# Editing a nanobody against a HotDog ACOT-type protein

The target is a HotDog ACOT-type domain-containing protein from Chromatiaceae.

Target sequence: MSDRPTDQPTVQPSDQPSDHPSPIDQPLTASPEKLHAWQLALRVFAAPADTNPYGDIFGGWLLSQADIAAATVAVARAQGRVATVAIQSFQFLAPVQVGDLVDLYARLQASGKRSVTVDVSIWARRASKPGQTREVAQGRLVFVAVDAEGKSRRLPPLADAPIDPLAEPL

Starting nanobody and first template, numbered sequentially rather than by an antibody scheme: QVQLVESGGGLVQAGGSLRLSCAASGSTVSTLNVGWYRQAPGKERELVAAILGFSGATYYADSVKGRFTISRDNAKNTVYLQMNSLKPEDTAVYYCAAGFSFSGTLYWGQGTQVTVSS

Backbone model:
Amino acid sequence: MSDRPTDQPTVQPSDQPSDHPSPIDQPLTASPEKLHAWQLALRVFAAPADTNPYGDIFGGWLLSQADIAAATVAVARAQGRVATVAIQSFQFLAPVQVGDLVDLYARLQASGKRSVTVDVSIWARRASKPGQTREVAQGRLVFVAVDAEGKSRRLPPLADAPIDPLAEPL
Amino acid sequence: QVQLVESGGGLVQAGGSLRLSCAASGSTVSTLNVGWYRQAPGKERELVAAILGFSGATYYADSVKGRFTISRDNAKNTVYLQMNSLKPEDTAVYYCAAGFSFSGTLYWGQGTQVTVSS
């Protein structure tokens, strides 16, 4: 079951009090329960510096932002360095326009012995219509945990943290 | 300023192969996210393949998976698109585009024509 647009609420900074008020110094090593929940991993404007595109932004830029956003979750799970090994799937659902505010949500999907799979859900809103957001892309990226020399390493165990019951597969 | 020059387009029979090149200057290609796009007459420009900067991870559109391969040669500062088993529906102008992960700016090449005859 994919993360369909209807699972993602309209994103406004003030609309999600249970998810919004977090400690300012919350580290990338957030708890395992938080990693399986959708997190706002990255917020960016779609703002190219040059004004001369006919303006068909943007598979490559969204892929690069998705990689960054997913990596924040993968780093927290791996408690250290990761390398992207695959974009397992990526779907472009709606166009992004210059000036859109783009929110990239990410969550831990699964872990192997050395690998971390991360889902992304990407939403855009027009600056002129702040209550109107839509999902513009979704994807799944795979990372491998690496050591300081760049060689693959085992993931640390999830300590005795319980399995997130909201991530129960259907 | 990043500049991109495509080459390698041409006329080829269906089932044939071409390799497109995107030579970059103004930045090292290993720090860029590079994508190949195509635009057939009267159609929207579509992303065909991409290679992400530091990670080197690749993406392919479903229409080209298994037939096209994107790669880069850091010594030549060039990204390639190897196109095999070409079909008439692959006929388009092919553009490379590049950008940094920290910026929404894309730098585009001028395009190179690929024509696949049946």

Nothing here is measured in a lab: every structure and every outcome is a computational prediction.

## 1. S55N

Binder S55, in CDR2, sits at the edge of contact with target D67 and T84. The predicted binding verdict on S55N: much worsened. The variant cannot be placed reliably on the target, so no new contacts can be read. Asparagine is polar like serine, but its amide may need more room than this spot offers.

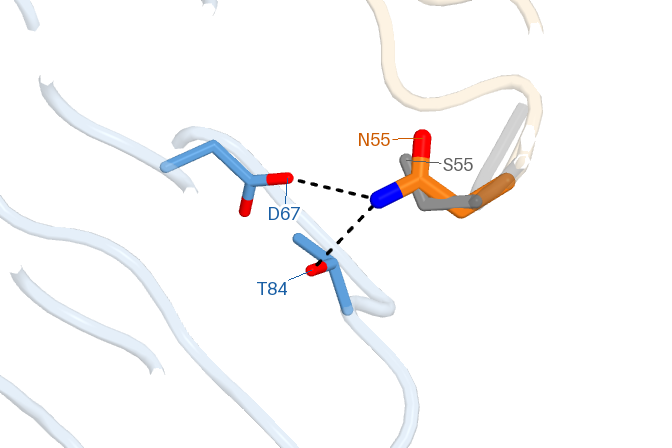
S55N beside target D67 and T84, with the old side chain in gray, the new one in orange and target residues in blue. Each close-up shows one of several predicted models, with close polar atoms joined by dashes; the text follows the consensus of the predictions, so the two can differ.

## 2. S55H

The same serine, grazing target D67 and T84, becomes histidine. S55H is predicted to leave the nanobody a weaker binder. Its placement is uncertain too, and the ring may be hard to accommodate.

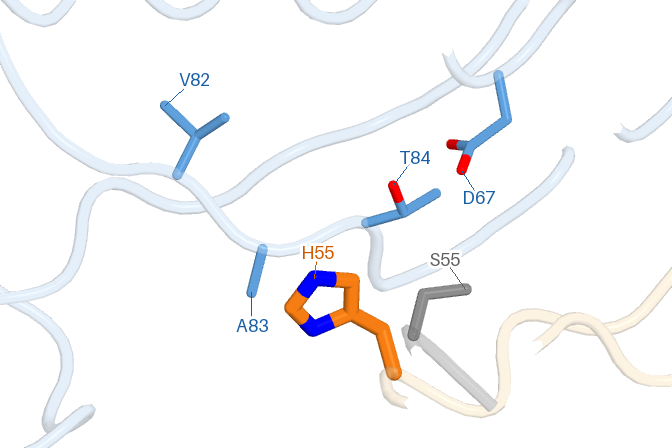
S55H with target D67, V82, A83 and T84.

## 3. G104A/T105V

In the binder's CDR3, G104 brushes target A47, F58 and W61, while T105 rests on target A49. Set against the template, G104A/T105V is computed to be a far weaker binder. No dependable complex emerges. An added methyl at 104 or a lost hydroxyl at 105 could be responsible, and the two cannot be separated.

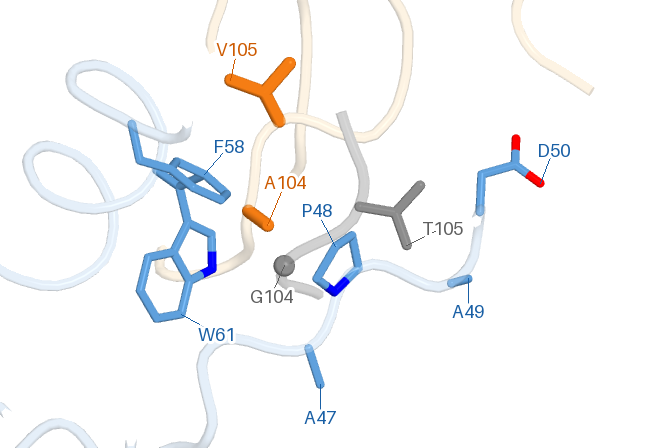
G104A/T105V laid onto the template's pose, with target A47, P48, A49, D50, F58 and W61.

## 4. G104S

Binder G104, only loosely in touch with target A47, F58 and W61, now changes alone. One would expect G104S to bind more tightly than the template. The serine nestles against target A46, F58 and W61 and hydrogen-bonds to the backbone of A47, while binder Y37 gains contact with target I57. It probably fills a small gap and supplies a polar partner for the backbone there. G104S joins the template.

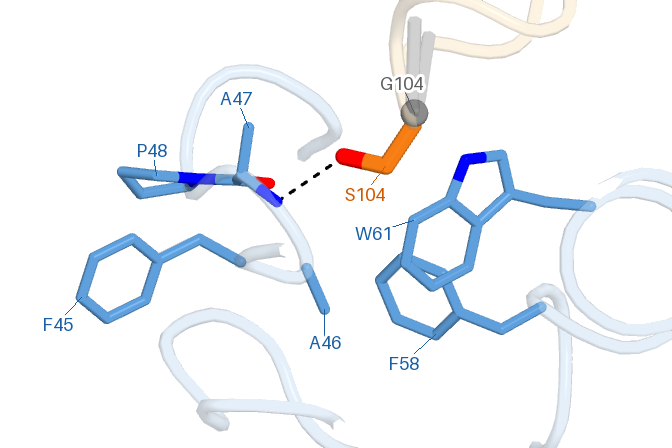
G104S with target F45, A46, A47, P48, F58 and W61.

## 5. S55Y

In the updated template, binder S55 hydrogen-bonds to target D67 and lies against T84. The modelled verdict on S55Y: binding is greatly worsened. The variant finds no trustworthy pose. Tyrosine keeps a hydroxyl, but carries it on a long ring, probably too far out to replace the serine's bond.

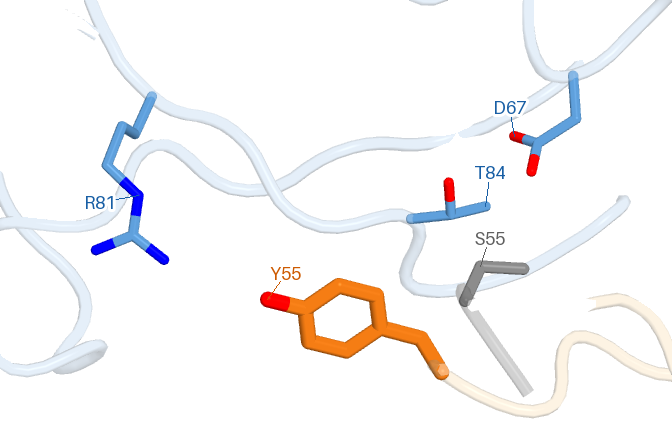
S55Y laid onto the template's pose, with target D67, R81 and T84.

## 6. F100L

Binder F100, in CDR3, makes only glancing contact with target W61. F100L leaves a much weaker binder in the prediction. The leucine holds no consistent target contact, and binder Y37 loses target I57. So little direct contact hardly explains the drop; the ring may instead support the shape of CDR3.

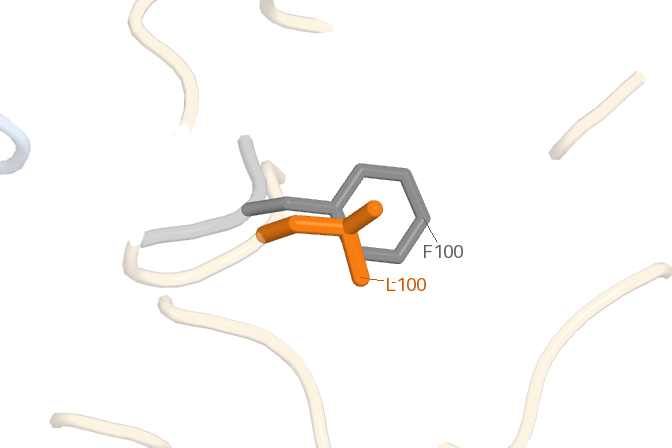
F100L, with no target residue near enough to be drawn.

## 7. L52F

Binder L52, in CDR2, lies against L63, S64 and D67 on a target helix. Compared with the template, L52F is predicted to be a far weaker binder. Its position on the target is unresolved. Both side chains are hydrophobic, so the likely difficulty is shape: a broad, rigid ring may not fit where leucine does.

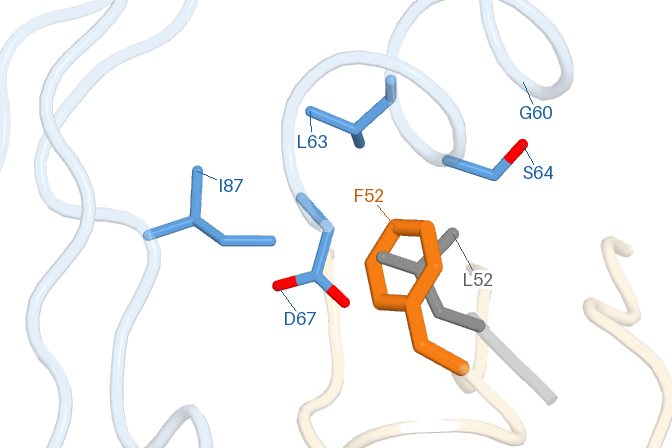
L52F with target G60, L63, S64, D67 and I87.

## 8. S101F

Binder S101, in CDR3, hydrogen-bonds through its backbone to target Q65. S101F would be expected to bind much more weakly than the template. The prediction settles on no clear complex. Phenylalanine has the same backbone groups, but its bulk may push them away from the helix.

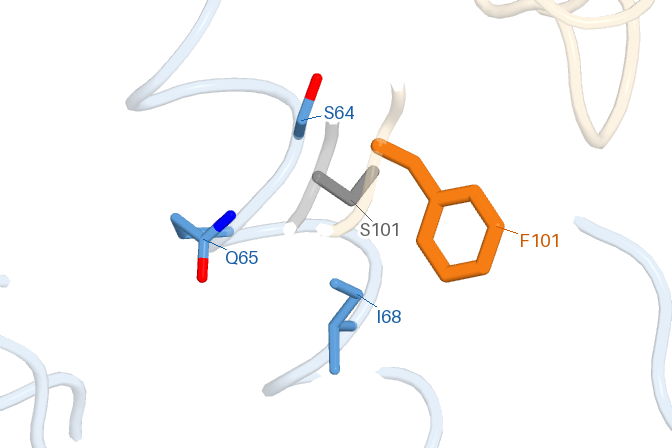
S101F with target S64, Q65 and I68.

## 9. S101G

The same serine, with its backbone bond to target Q65, becomes glycine. The computed binding verdict on S101G: sharply worsened. The glycine only skims target W61, S64 and Q65, and the bond is gone. Binder N33 no longer nestles against target S64, and binder Y37 loses its bond to the backbone of target G60, although binder L52 gains target I87. With both bulk and its removal disfavored, serine seems to hold the loop in place without crowding it.

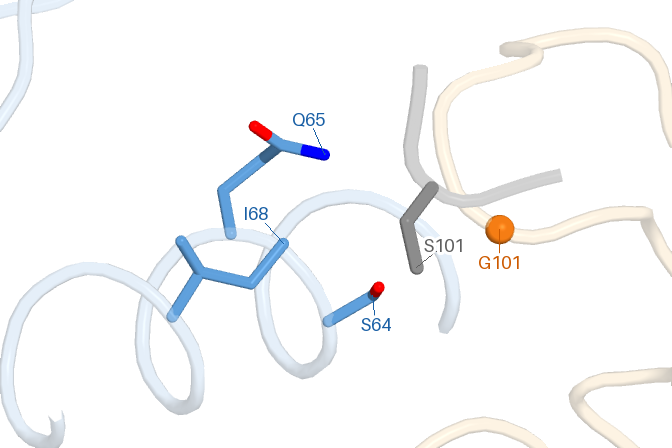
S101G with target S64, Q65 and I68.

## 10. Y59L

Binder Y59, in CDR2, covers a hydrophobic patch formed by target L63, F90 and F92. Y59L is modelled as leaving the nanobody a far weaker binder. No reliable pose results. Leucine is hydrophobic, but probably lacks the reach and flat face to span this patch.

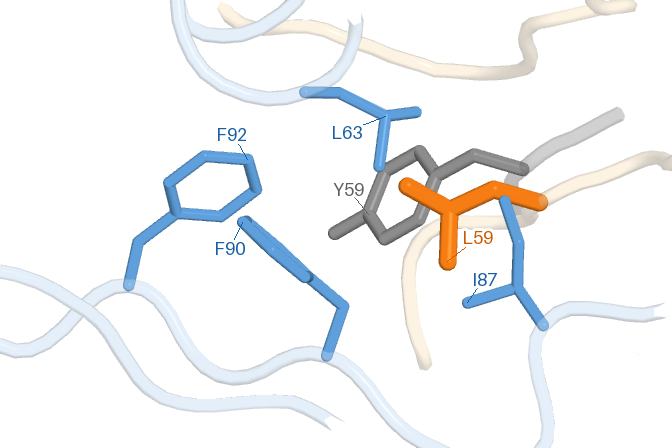
Y59L with target L63, I87, F90 and F92.

## 11. S55F/L106G

Binder S55 bonds to target D67 and touches T84, while binder L106, in CDR3, leans on target I57. Set against the template, S55F/L106G is a much weaker predicted binder. Its contacts cannot be read with confidence. The ring at 55 resembles other disfavored edits there, but glycine also removes a hydrophobic side chain, so either edit may matter.

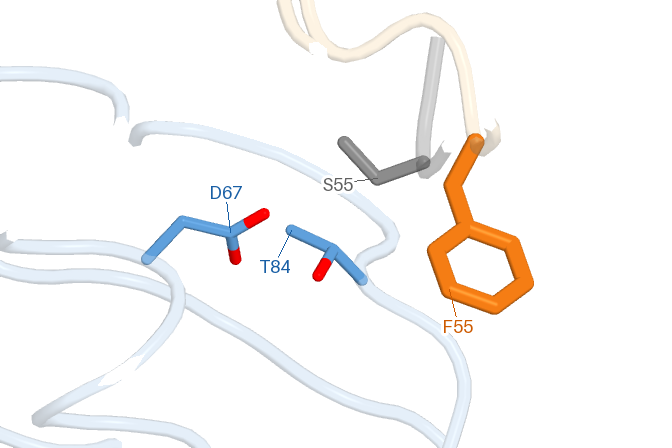
S55F in the double variant, laid onto the template's pose, with target D67 and T84.

## 12. Y59L/S101T

Binder Y59 rests on target L63, F90 and F92, and the backbone of binder S101 bonds to target Q65. One would expect Y59L/S101T to bind far more weakly than the template. The docking is again uncertain. Y59L alone already causes a large drop, so this says little about threonine at 101.

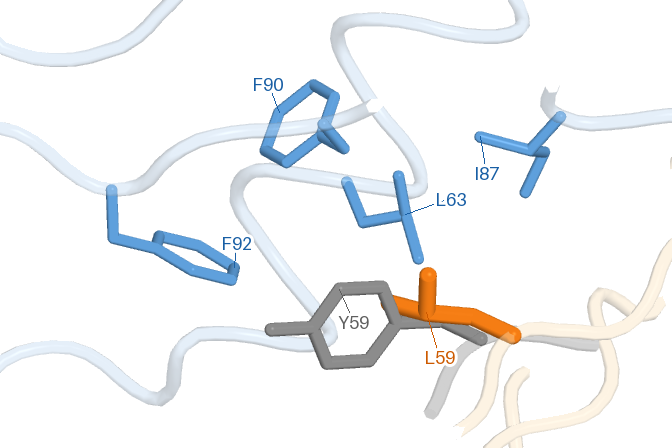
Y59L in the double variant, with target L63, I87, F90 and F92.

## 13. Y59V

Binder Y59, over target L63, F90 and F92, now becomes valine. The predicted verdict on Y59V: binding is much worsened. No convincing arrangement appears. Valine is shorter than leucine and presumably also leaves the patch poorly covered.

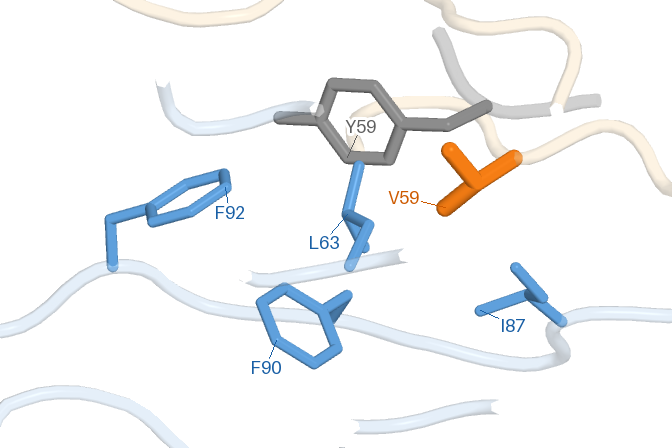
Y59V with target L63, I87, F90 and F92.

## 14. N33D

Binder N33, in CDR1, both hydrogen-bonds to target S64 and fits closely against it. N33D leaves a far weaker binder, by prediction. Aspartate keeps a hydrogen bond to S64 but loses the close fit. Since its size is nearly unchanged, the likely cost is a negative charge that is hard to bury, perhaps aggravated by target D67 on the same helix.

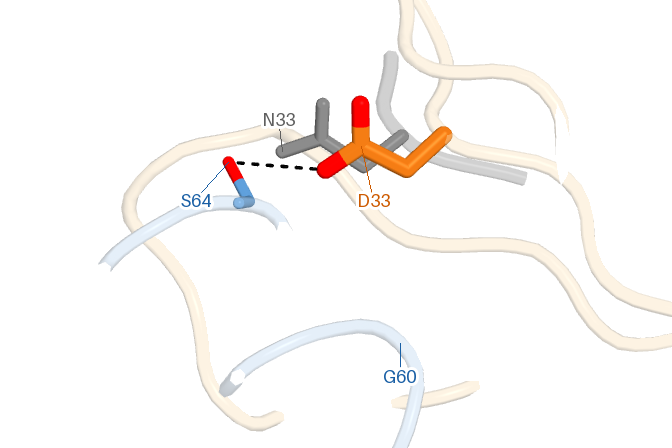
N33D with target G60 and S64.

## 15. F100W

Binder F100, at the fringe of target W61, becomes tryptophan. Set against the template, F100W is computed to be a roughly equivalent binder. The new ring also just brushes W61. Taken with F100L, this suggests that an aromatic matters here, but extra size adds nothing. The template keeps F100.

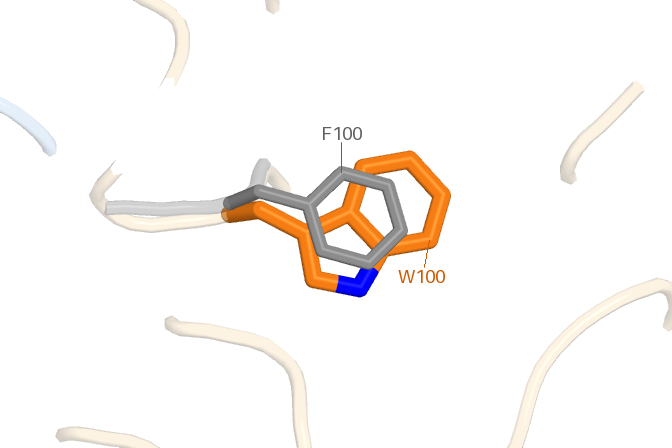
F100W, with no target residue within drawing range.

## 16. Y59W

Binder Y59, lying across target L63, F90 and F92, becomes tryptophan. Y59W would be expected to bind more tightly than the template. It keeps those contacts, reaches target I87 and hydrogen-bonds to the backbone of target F90. Binder L52 also gains target I87, while binder R45 loses target Y54. The larger ring probably covers the patch more fully, with its NH available to the strand backbone, which fits the poor showing of leucine and valine. Y59W joins G104S in the template.

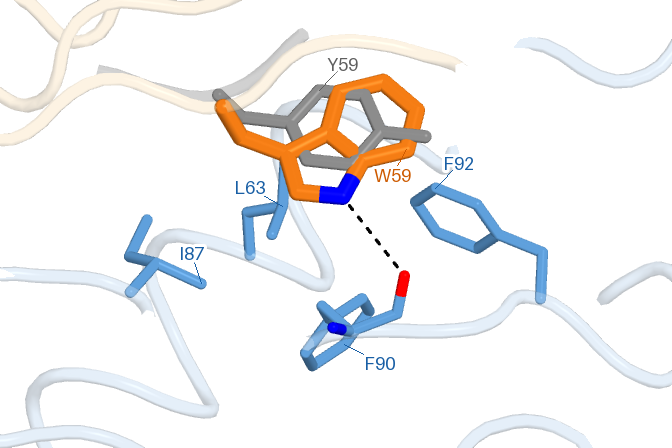
Y59W with target L63, I87, F90 and F92.

## 17. S55T

In this template, binder S55 sits against target T84. The modelled binding verdict on S55T: worsened. Threonine keeps that contact, and binder R45 regains target Y54, so the contacts do not explain the decline. As with the larger replacements, space may be limiting, even for an extra methyl.

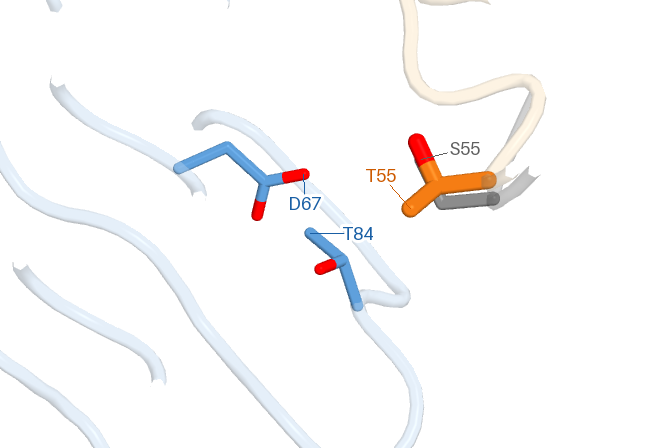
S55T with target D67 and T84.

## 18. T58W/L106H

Binder T58, in CDR2, grazes target I87, and binder L106 now makes a backbone hydrogen bond to target T51. T58W/L106H is predicted to leave the nanobody a stronger binder. W58 still only grazes I87, while H106 trades the T51 bond for contact with target F58. That meeting of rings is a plausible source of the gain, but neither edit is tested alone. Both are carried forward.

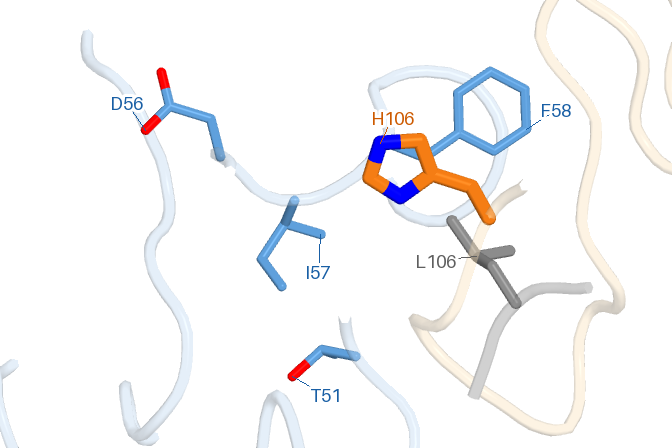
L106H in the double variant, with target T51, D56, I57 and F58.

## The resulting design

The best design is T58W/Y59W/G104S/L106H. It has a confidently modelled interface and is predicted to bind far better than the starting nanobody.

Final sequence: QVQLVESGGGLVQAGGSLRLSCAASGSTVSTLNVGWYRQAPGKERELVAAILGFSGAWWYADSVKGRFTISRDNAKNTVYLQMNSLKPEDTAVYYCAAGFSFSSTHYWGQGTQVTVSS

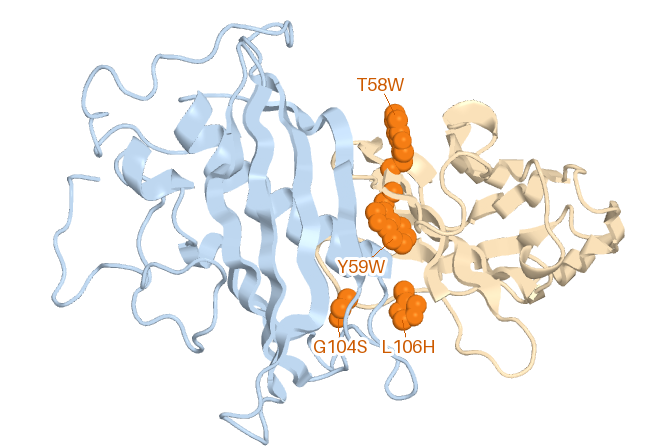
The whole final complex, with the target in pale blue, the binder in pale orange and the side chains that differ from the start as orange spheres.

## What this target wants from a binder

The predictions favor broad hydrophobic coverage of target L63, I87, F90 and F92. Tryptophan at binder 59 serves best among the residues tried and also bonds to the backbone of F90. Binder L52, A57 and L47 adjoin it, and leucine suits position 52 much better than phenylalanine.

Along the target helix from W61 to D67, they favor small, neutral, polar side chains. In the final model, binder N33 bonds to target S64, and binder S55 to target D67. Binder S101 bonds to target S64 and, through its backbone, to W61 and Q65. Binder S104, preferred to glycine, tucks against target I57 and W61.

Target F58 is met by binder Y37, A97 and H106, though the histidine is supported only together with W58. Binder 100 appears to need an aromatic despite scarcely reaching the target.

The predictions argue against enlarging binder 55, placing a negative charge at 33, shrinking 59 to an aliphatic side chain, and using leucine at 100 or either glycine or phenylalanine at 101. Light contact alone is a poor guide to where an edit will help: binder 55, 100 and 104 all begin that way, and only 104 yields a predicted gain.